The starting design is a nanobody that has no well-defined position on its target, a response regulator transcription factor from an unclassified Streptomyces. The target sequence may represent a single domain of that protein.

Target sequence: MDLENGGSGQGGEQFVSMLTPRERQVLNGIKEGYSNRMVGRVLGISECTVKVHLHSIFIKLGATSRTEAVVAGIRSGCISLH

Starting nanobody: QVQLQESGGGLVQAGGSLRLSCKASGIIFSTYIMTWYRQAPGKERELVALINPGDLTYTVDSVKGRFTISRDNVQNTVYLEMNNLKPEDTAVYYCNAVSLSRSLKYWGQGTQVTVSS

This is the structural model for those sequences.
Amino acid sequence: MDLENGGSGQGGEQFVSMLTPRERQVLNGIKEGYSNRMVGRVLGISECTVKVHLHSIFIKLGATSRTEAVVAGIRSGCISLH
Amino acid sequence: QVQLQESGGGLVQAGGSLRLSCKASGIIFSTYIMTWYRQAPGKERELVALINPGDLTYTVDSVKGRFTISRDNVQNTVYLEMNNLKPEDTAVYYCNAVSLSRSLKYWGQGTQVTVSS
Repeated sequence: MDLENGGSGQGGEQFVSMLTPRERQVLNGIKEGYSNRMVGRVLGISECTVKVHLHSIFIKLGATSRTEAVVAGIRSGCISLH
Repeated sequence: QVQLQESGGGLVQAGGSLRLSCKASGIIFSTYIMTWYRQAPGKERELVALINPGDLTYTVDSVKGRFTISRDNVQNTVYLEMNNLKPEDTAVYYCNAVSLSRSLKYWGQGTQVTVSS
């Protein structure tokens, strides 16, 4: 298991060109079961801004639901199953 | 090895106070969203309070004004200060750490809080 520090371990997430870093964070929040409001709170952005990101995520992943978006994101490597 | 270790639970009379702690190791603590959850017998686990890396907090309505979450990034510890405890607050309280940027999630083993009437 990789340690989450900057020490001797290898770390860092690769940027995935399909989703922006913020979009990936939003999708990860959806995967964790957070509501749009909660995602906004944890990221320090408005719920409205979260909805804008979700709209973009749905378009980019060809998804029509939150569940479909999470599954598609995992399959494409944009976010981790774990 | 990642570990989240809760402490501070116990038996307390209604109206009393407790302070829960969760010490983290094996993660870059300051970058994690830290959350306290609780699970009463026969109930689903529910979010109680959350604090993000920037110290923004959220507390559910049922405990708002009574519970306060805080974090100490030097000691790698998140706290839940619980005041004016009620019997309905009786549950196992779990510490949770989430990195949305890294898609990582960890749970503690829980600490029992029992509030007698």

Every structure and every verdict on binding here comes from prediction, not measurement. Residues are numbered sequentially along each chain, without an antibody numbering scheme. All swaps are in the binder, and each design is built from, and compared with, the best design so far.

## Design 1: Y32L/S101I

Aliphatic side chains replace Y32 in CDR1 and S101 in CDR3, neither of which has an assignable partner on the target. The pair is expected to hurt binding. The nanobody's placement remains uncertain, so contacts cannot explain the decline, and the starting sequence is retained.

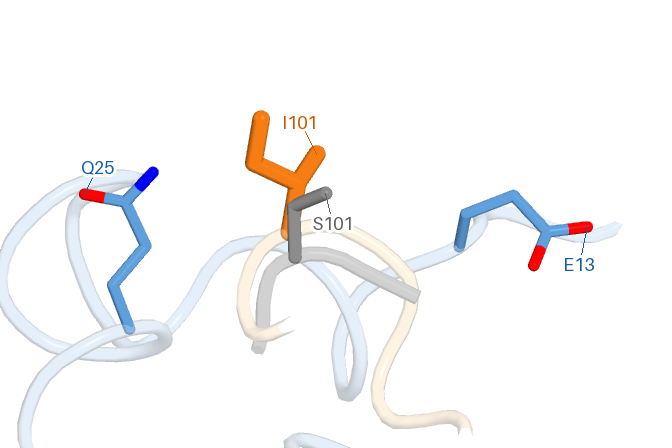
S101I is shown with target E13 and Q25, with the old side chain in gray, the new one in orange and target residues in blue. Throughout, dashed lines are the polar contacts of just the one model drawn; a bond that most other predictions lack is treated as absent in the text.

## Design 2: I28W/Y106H

I28 in CDR1 becomes a bulky tryptophan and Y106 in CDR3 a smaller histidine; neither original has reliable contacts. Together the swaps are predicted to be roughly neutral. The model still cannot place the binder with confidence, and neither swap is kept.

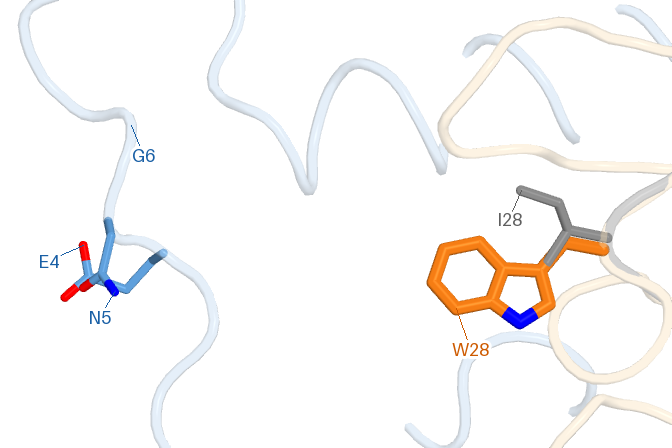
The I28W swap appears with target E4, N5 and G6.

## Design 3: Y58I

Y58 in CDR2, also without a known partner, gives up its aromatic ring for a branched aliphatic chain. This swap is predicted to be strongly beneficial. The nanobody now takes a defined position, with I58 against target M38 and R41. A compact hydrophobic group probably suits the methionine and the nonpolar stem of the arginine better than tyrosine does. Y58I is carried forward.

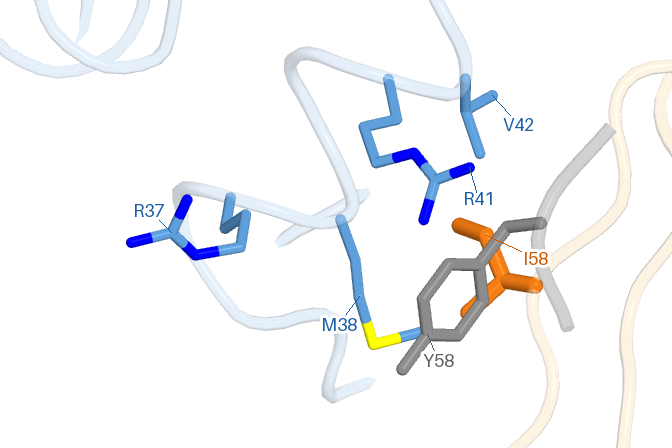
Y58I is drawn with target R37, M38, R41 and V42.

## Design 4: I58W

Tryptophan replaces I58, which rests on target M38 and R41. The change is expected to hurt considerably. W58 reaches the same residues, but binder L50 and L100 both lose their packing against target Y34. A large ring here seems to disturb the seating of the wider interface, consistent with the poor showing of tyrosine. Isoleucine stays.

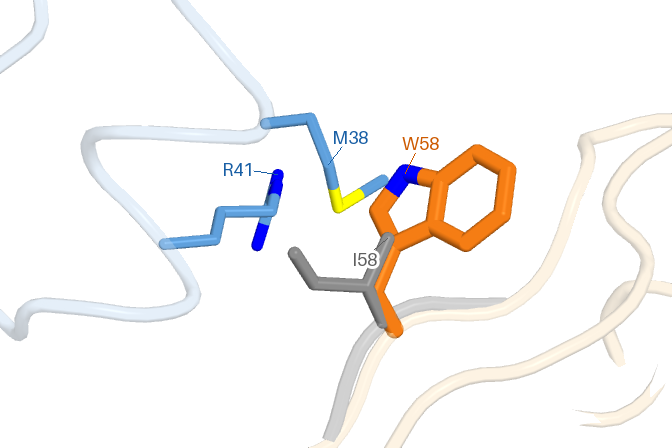
I58W is shown with target M38 and R41, the old binder superimposed on the new pose.

## Design 5: T31I/D55G/I58Y/L100F

Binder T31 and D55 have no consistent target contacts, whereas I58 lies against target M38 and R41. L100 in CDR3 sits among target Q25, N28, G29 and Y34, and its backbone hydrogen-bonds to N28. The combination is predicted to be strongly deleterious and is discarded. The binder loses its defined position. Restoring tyrosine at 58 could account for this alone, so little can be concluded about the other swaps.

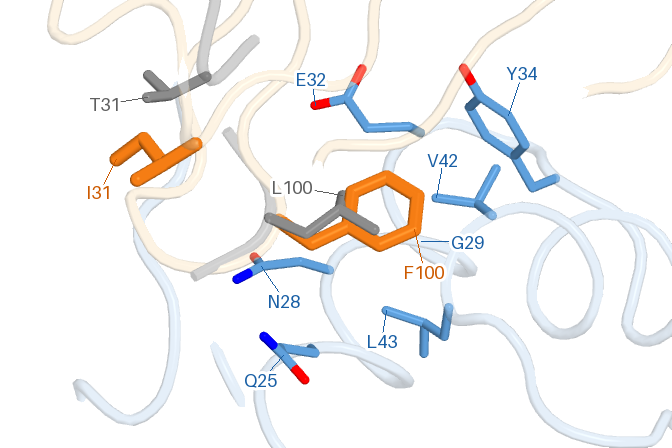
L100F and T31I appear with target residues including Q25, N28, Y34 and L43.

## Design 6: R102L/K105S

Two positive charges leave CDR3: R102, which grazes target R24, and K105, which packs against target E32 and forms a salt bridge with it. The pair is expected to help, and both swaps join the best design so far. S105 hydrogen-bonds to target E32 and pairs backbone to backbone with target H82. L102 only brushes target E13 and F15, while L100 loses its packing on target G29. The short serine may let the backbones approach, and removing an arginine near target R24 may ease repulsion, but the contributions cannot be separated.

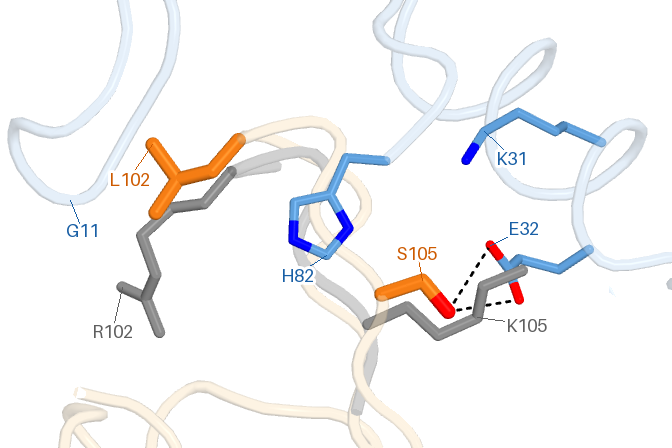
K105S and R102L are drawn with target G11, K31, E32 and H82.

## Design 7: N52G/L102I

Glycine replaces N52 in CDR2, which hydrogen-bonds to the backbone of target V42, and isoleucine replaces L102, which lightly touches target E13 and F15. These swaps are expected to hurt substantially and are not kept. Neither new residue holds a steady contact. Loss of the asparagine's hydrogen bond is the likelier cause, perhaps compounded by glycine's flexibility, although L102I may contribute.

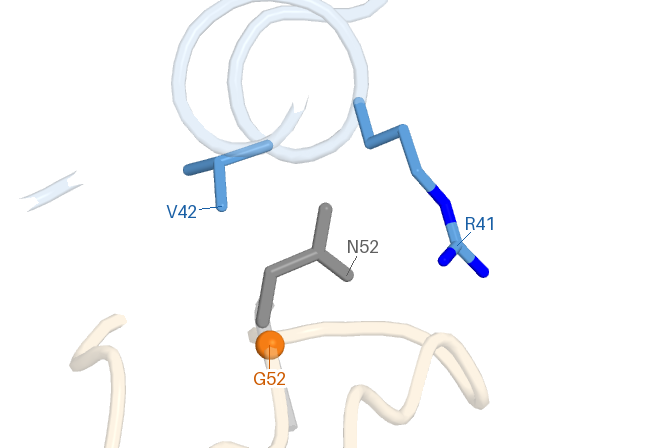
N52G is shown alongside target R41 and V42.

## Design 8: I33L/T57A

I33 in CDR1 leans on target V42, and T57 in CDR2 hydrogen-bonds through its backbone to target R41. Swapping them for leucine and alanine is predicted to be highly deleterious. L33 reaches target Y34 as well as V42, but A57 only skims target R41 and the hydrogen bond is gone. Both original residues are beta-branched, which favors extended backbone, so either may help hold this surface in shape. Both are retained.

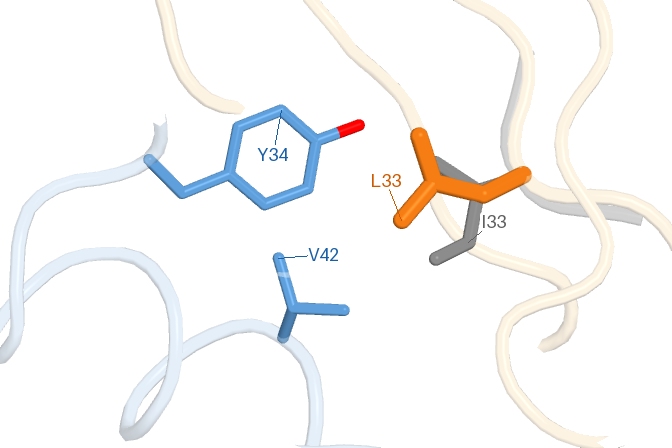
I33L appears with target Y34 and V42.

## Design 9: T35F/N52Y

Aromatic rings replace T35, which just reaches target Y34, and N52, the partner of the target V42 backbone. The predicted effect is strongly deleterious, and the design is dropped. No reliable placement remains. Crowding by either ring and loss of the asparagine's hydrogen bond are both plausible causes.

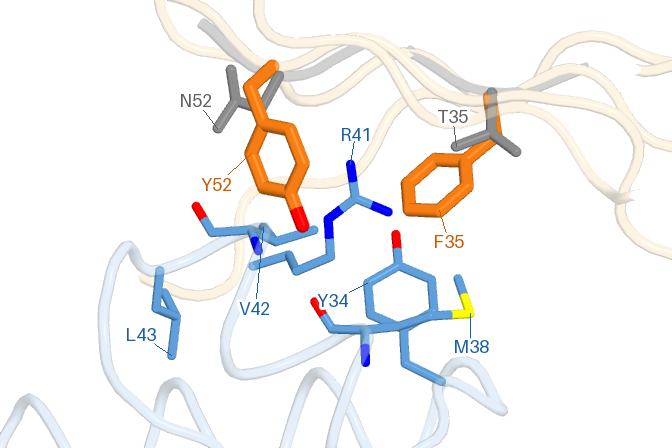
N52Y and T35F are overlaid on the earlier pose with target Y34, M38, R41, V42 and L43.

## Design 10: L100I

Isoleucine replaces L100, which here contacts target Q25, N28 and L43 and makes a backbone hydrogen bond to N28. This single swap is expected to hurt severely, and it leaves the binder without a settled position. The two side chains are isomers of similar hydrophobicity, so shape is the probable explanation. Branching next to the backbone may spoil the packing or strain the loop. Leucine is retained.

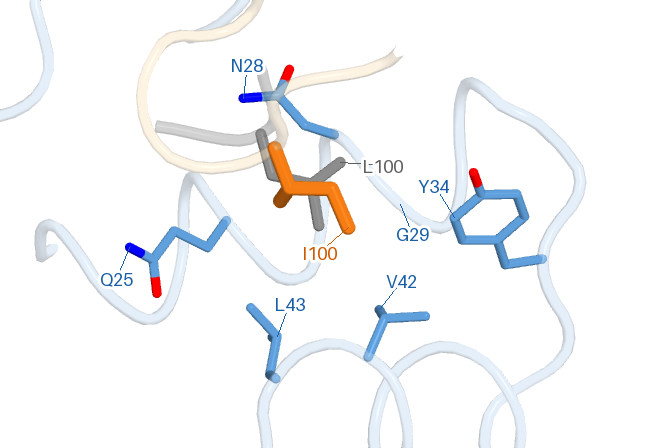
L100I is drawn among target Q25, N28, G29, Y34, V42 and L43.

## Design 11: I58T

I58, lying against target M38 and R41, becomes the smaller, polar threonine. The swap is predicted to be deleterious and is not adopted. T58 still contacts M38 and now hydrogen-bonds to R41. Elsewhere, binder L50 gains packing on target M38 and L100 on target G29, while S103 trades packing on target S80 for a hydrogen bond to target K31. These additions apparently fail to make up for isoleucine's nonpolar surface: more contacts need not mean a better interface.

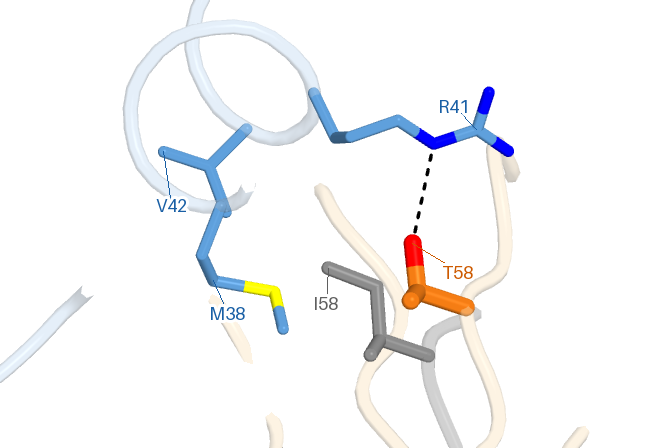
I58T is shown with target M38, R41 and V42.

## Design 12: T35Y/L56W

Tyrosine replaces T35, at the fringe of target Y34, and tryptophan replaces L56, which rests against target R41. The pair is expected to hurt greatly and is set aside. The binder can no longer be placed reliably. As in design 9, an aromatic residue at 35 accompanies the decline, which suggests limited room there, though neither design tests that position alone.

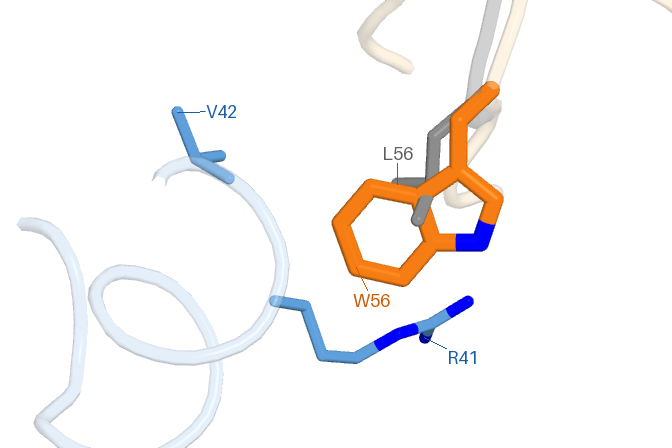
L56W is overlaid on the earlier pose with target R41 and V42.

## Design 13: S103N

Asparagine replaces S103 in CDR3, which packs against target F15 and S80 and hydrogen-bonds to target N28 and the S80 backbone. This change is predicted to be strongly deleterious. The complex loses its defined arrangement. Asparagine can also form hydrogen bonds, but its longer amide probably cannot bridge the same partners in the space a hydroxyl occupies. Serine stays.

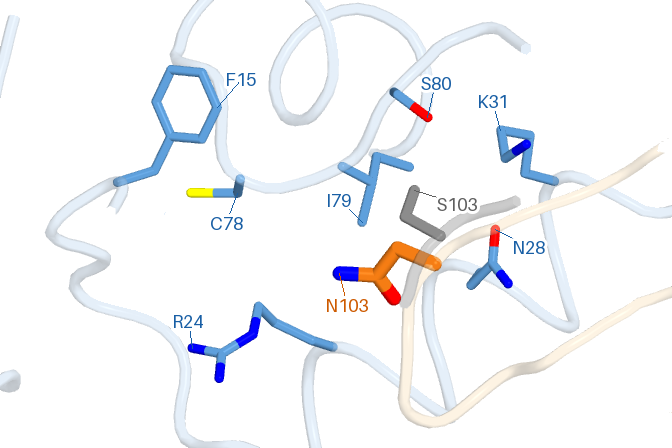
S103N appears with target residues including F15, N28, K31 and S80.

## Design 14: P53Q/G54A/D55G/S101A

Three swaps alter the CDR2 turn, where P53, G54 and D55 have no lasting target contacts. The fourth removes the hydroxyl of S101, which grazes target F15, R24 and Q25. The set is predicted to be beneficial, and all four are carried forward. The new turn still makes no steady contact, and A101 only brushes target Q25, so direct contacts do not explain the gain. The turn may better support its flanking interface residues, but no single swap can be credited.

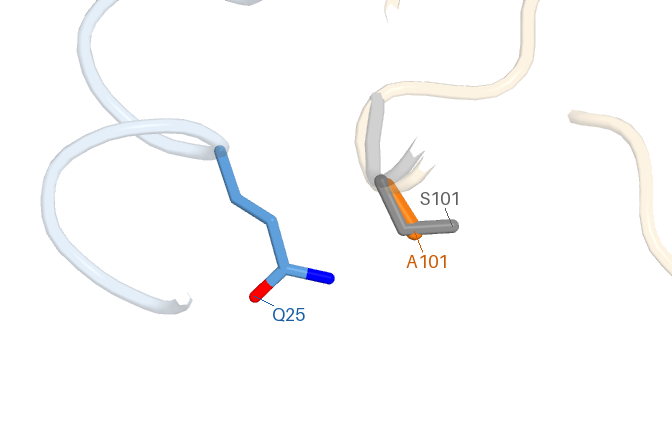
S101A is drawn with target Q25.

## Design 15: L56V/L100F/A101R/L104F

Binder L56 lies on target R41, and L100 nestles among target Q25, N28, Y34 and L43 with its backbone bonded to N28. A101 and L104 make glancing contact with target Q25 and H82, respectively. Swapping all four is expected to hurt badly, and none is kept. The binder's placement becomes uncertain. L100F is a reasonable suspect given the sensitivity seen in design 10, but the others may share the blame.

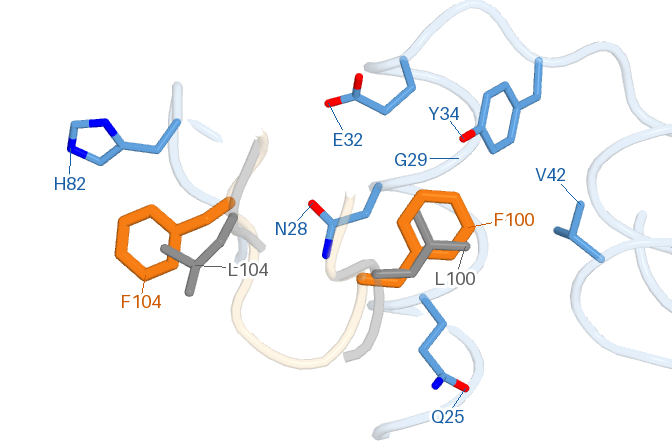
L100F and L104F are overlaid on the earlier pose with target residues including Q25, N28, Y34 and H82.

## Design 16: N96Y/S103Y

Tyrosines replace N96, which just reaches target E32, and S103, which hydrogen-bonds to target N28 and S80. The result is predicted to be highly deleterious, leaving the best design so far unchanged. No dependable pose emerges. If asparagine is already too large at 103, tyrosine probably is too, although the effect of N96Y is unresolved.

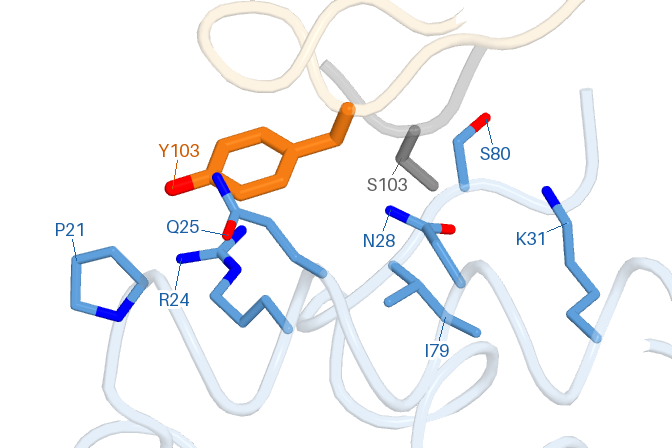
S103Y is shown with target residues including R24, N28, K31 and S80.

## Design 17: N52Q/L100R

N52, bonded to the target V42 backbone, grows by a methylene, and arginine replaces L100 amid target Q25, N28, Y34 and L43. These swaps are expected to hurt markedly and are discarded. The binder again has no clear position. Burying a charge in the leucine's site would probably be costly, and glutamine may overshoot the hydrogen bond that asparagine makes.

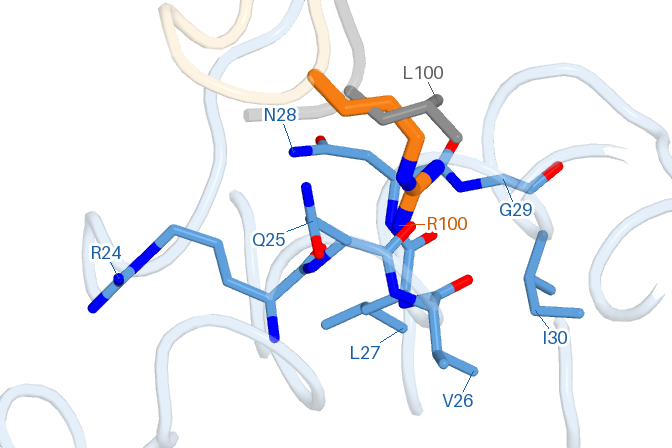
L100R is overlaid on the earlier pose with target residues R24 through I30.

## Design 18: S105V

Valine replaces S105, which hydrogen-bonds to target E32. The swap is predicted to be deleterious. V105 packs against target E32 and H82, but the hydrogen bond is lost. Covering a carboxylate without supplying a polar partner is a likely cost, and serine is kept.

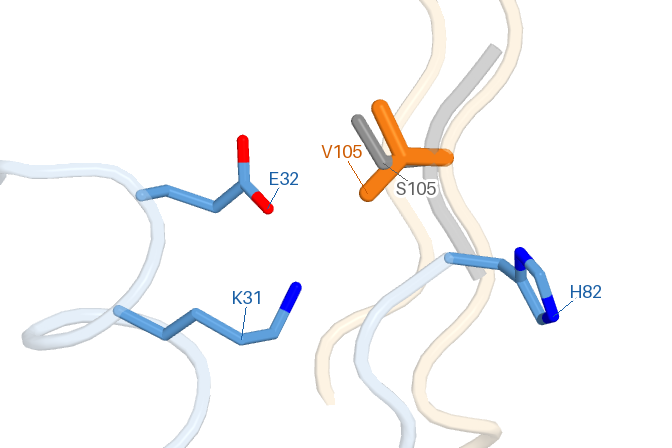
S105V appears with target K31, E32 and H82.

## Design 19: V98K/L100S

Lysine replaces V98, which rests on target E32, and serine replaces L100, which contacts target Q25, N28, Y34 and L43. The pair is expected to hurt severely and is not adopted. The binder shifts to a different pose, with K98 against target M18 and S100 skimming target L61 and A72. The lysine forms no salt bridge with target E32. Removing both hydrophobic side chains probably deprives CDR3 of its hold on the earlier site.

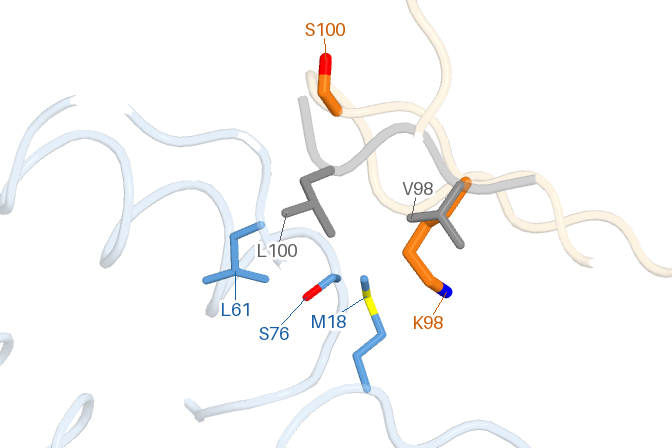
L100S and V98K are shown with target M18, L61 and S76, the old binder superimposed on the new pose.

## What the predictions favor

The best design overall is design 14, which carries P53Q/G54A/D55G/Y58I/S101A/R102L/K105S. It is predicted to bind far better than the starting nanobody, although confidence in its interface is only moderate.

Final nanobody: QVQLQESGGGLVQAGGSLRLSCKASGIIFSTYIMTWYRQAPGKERELVALINQAGLTITVDSVKGRFTISRDNVQNTVYLEMNNLKPEDTAVYYCNAVSLALSLSYWGQGTQVTVSS

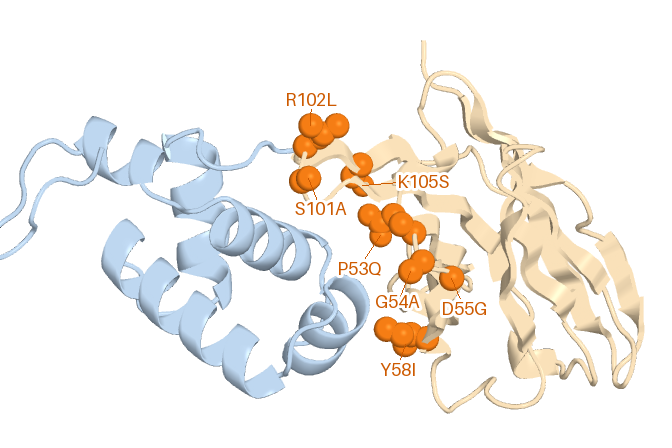
The final complex shows the target in pale blue and the binder in pale orange, with side chains that differ from the start as orange spheres.

The predictions favor a binder that covers two adjoining patches of this target with compact side chains. On the first, binder I33, L50, L56 and I58 spread aliphatic surface over target Y34, R41 and V42. Binder N52 hydrogen-bonds to the V42 backbone, and the backbone of T57 to R41. Position 58 does best with a medium-sized hydrophobic residue: isoleucine is preferred to threonine, and strongly preferred to tyrosine or tryptophan.

On the second patch, the predictions favor leucine at binder position 100, fitted among target Q25, N28, Y34 and L43, with V98 resting on target E32. Small hydroxyl side chains supply the polar links, from S103 to target N28 and S80 and from S105 to target E32.

The CDR2 turn and binder positions 101 and 102 appear to leave room for variation, though they change only in combination with other swaps. The clearest things to avoid are aromatic bulk at 58, a differently shaped side chain at 100, a larger one at 103 and a nonpolar one at 105. Evidence from combined swaps also argues against replacing N52 or placing a ring at 35.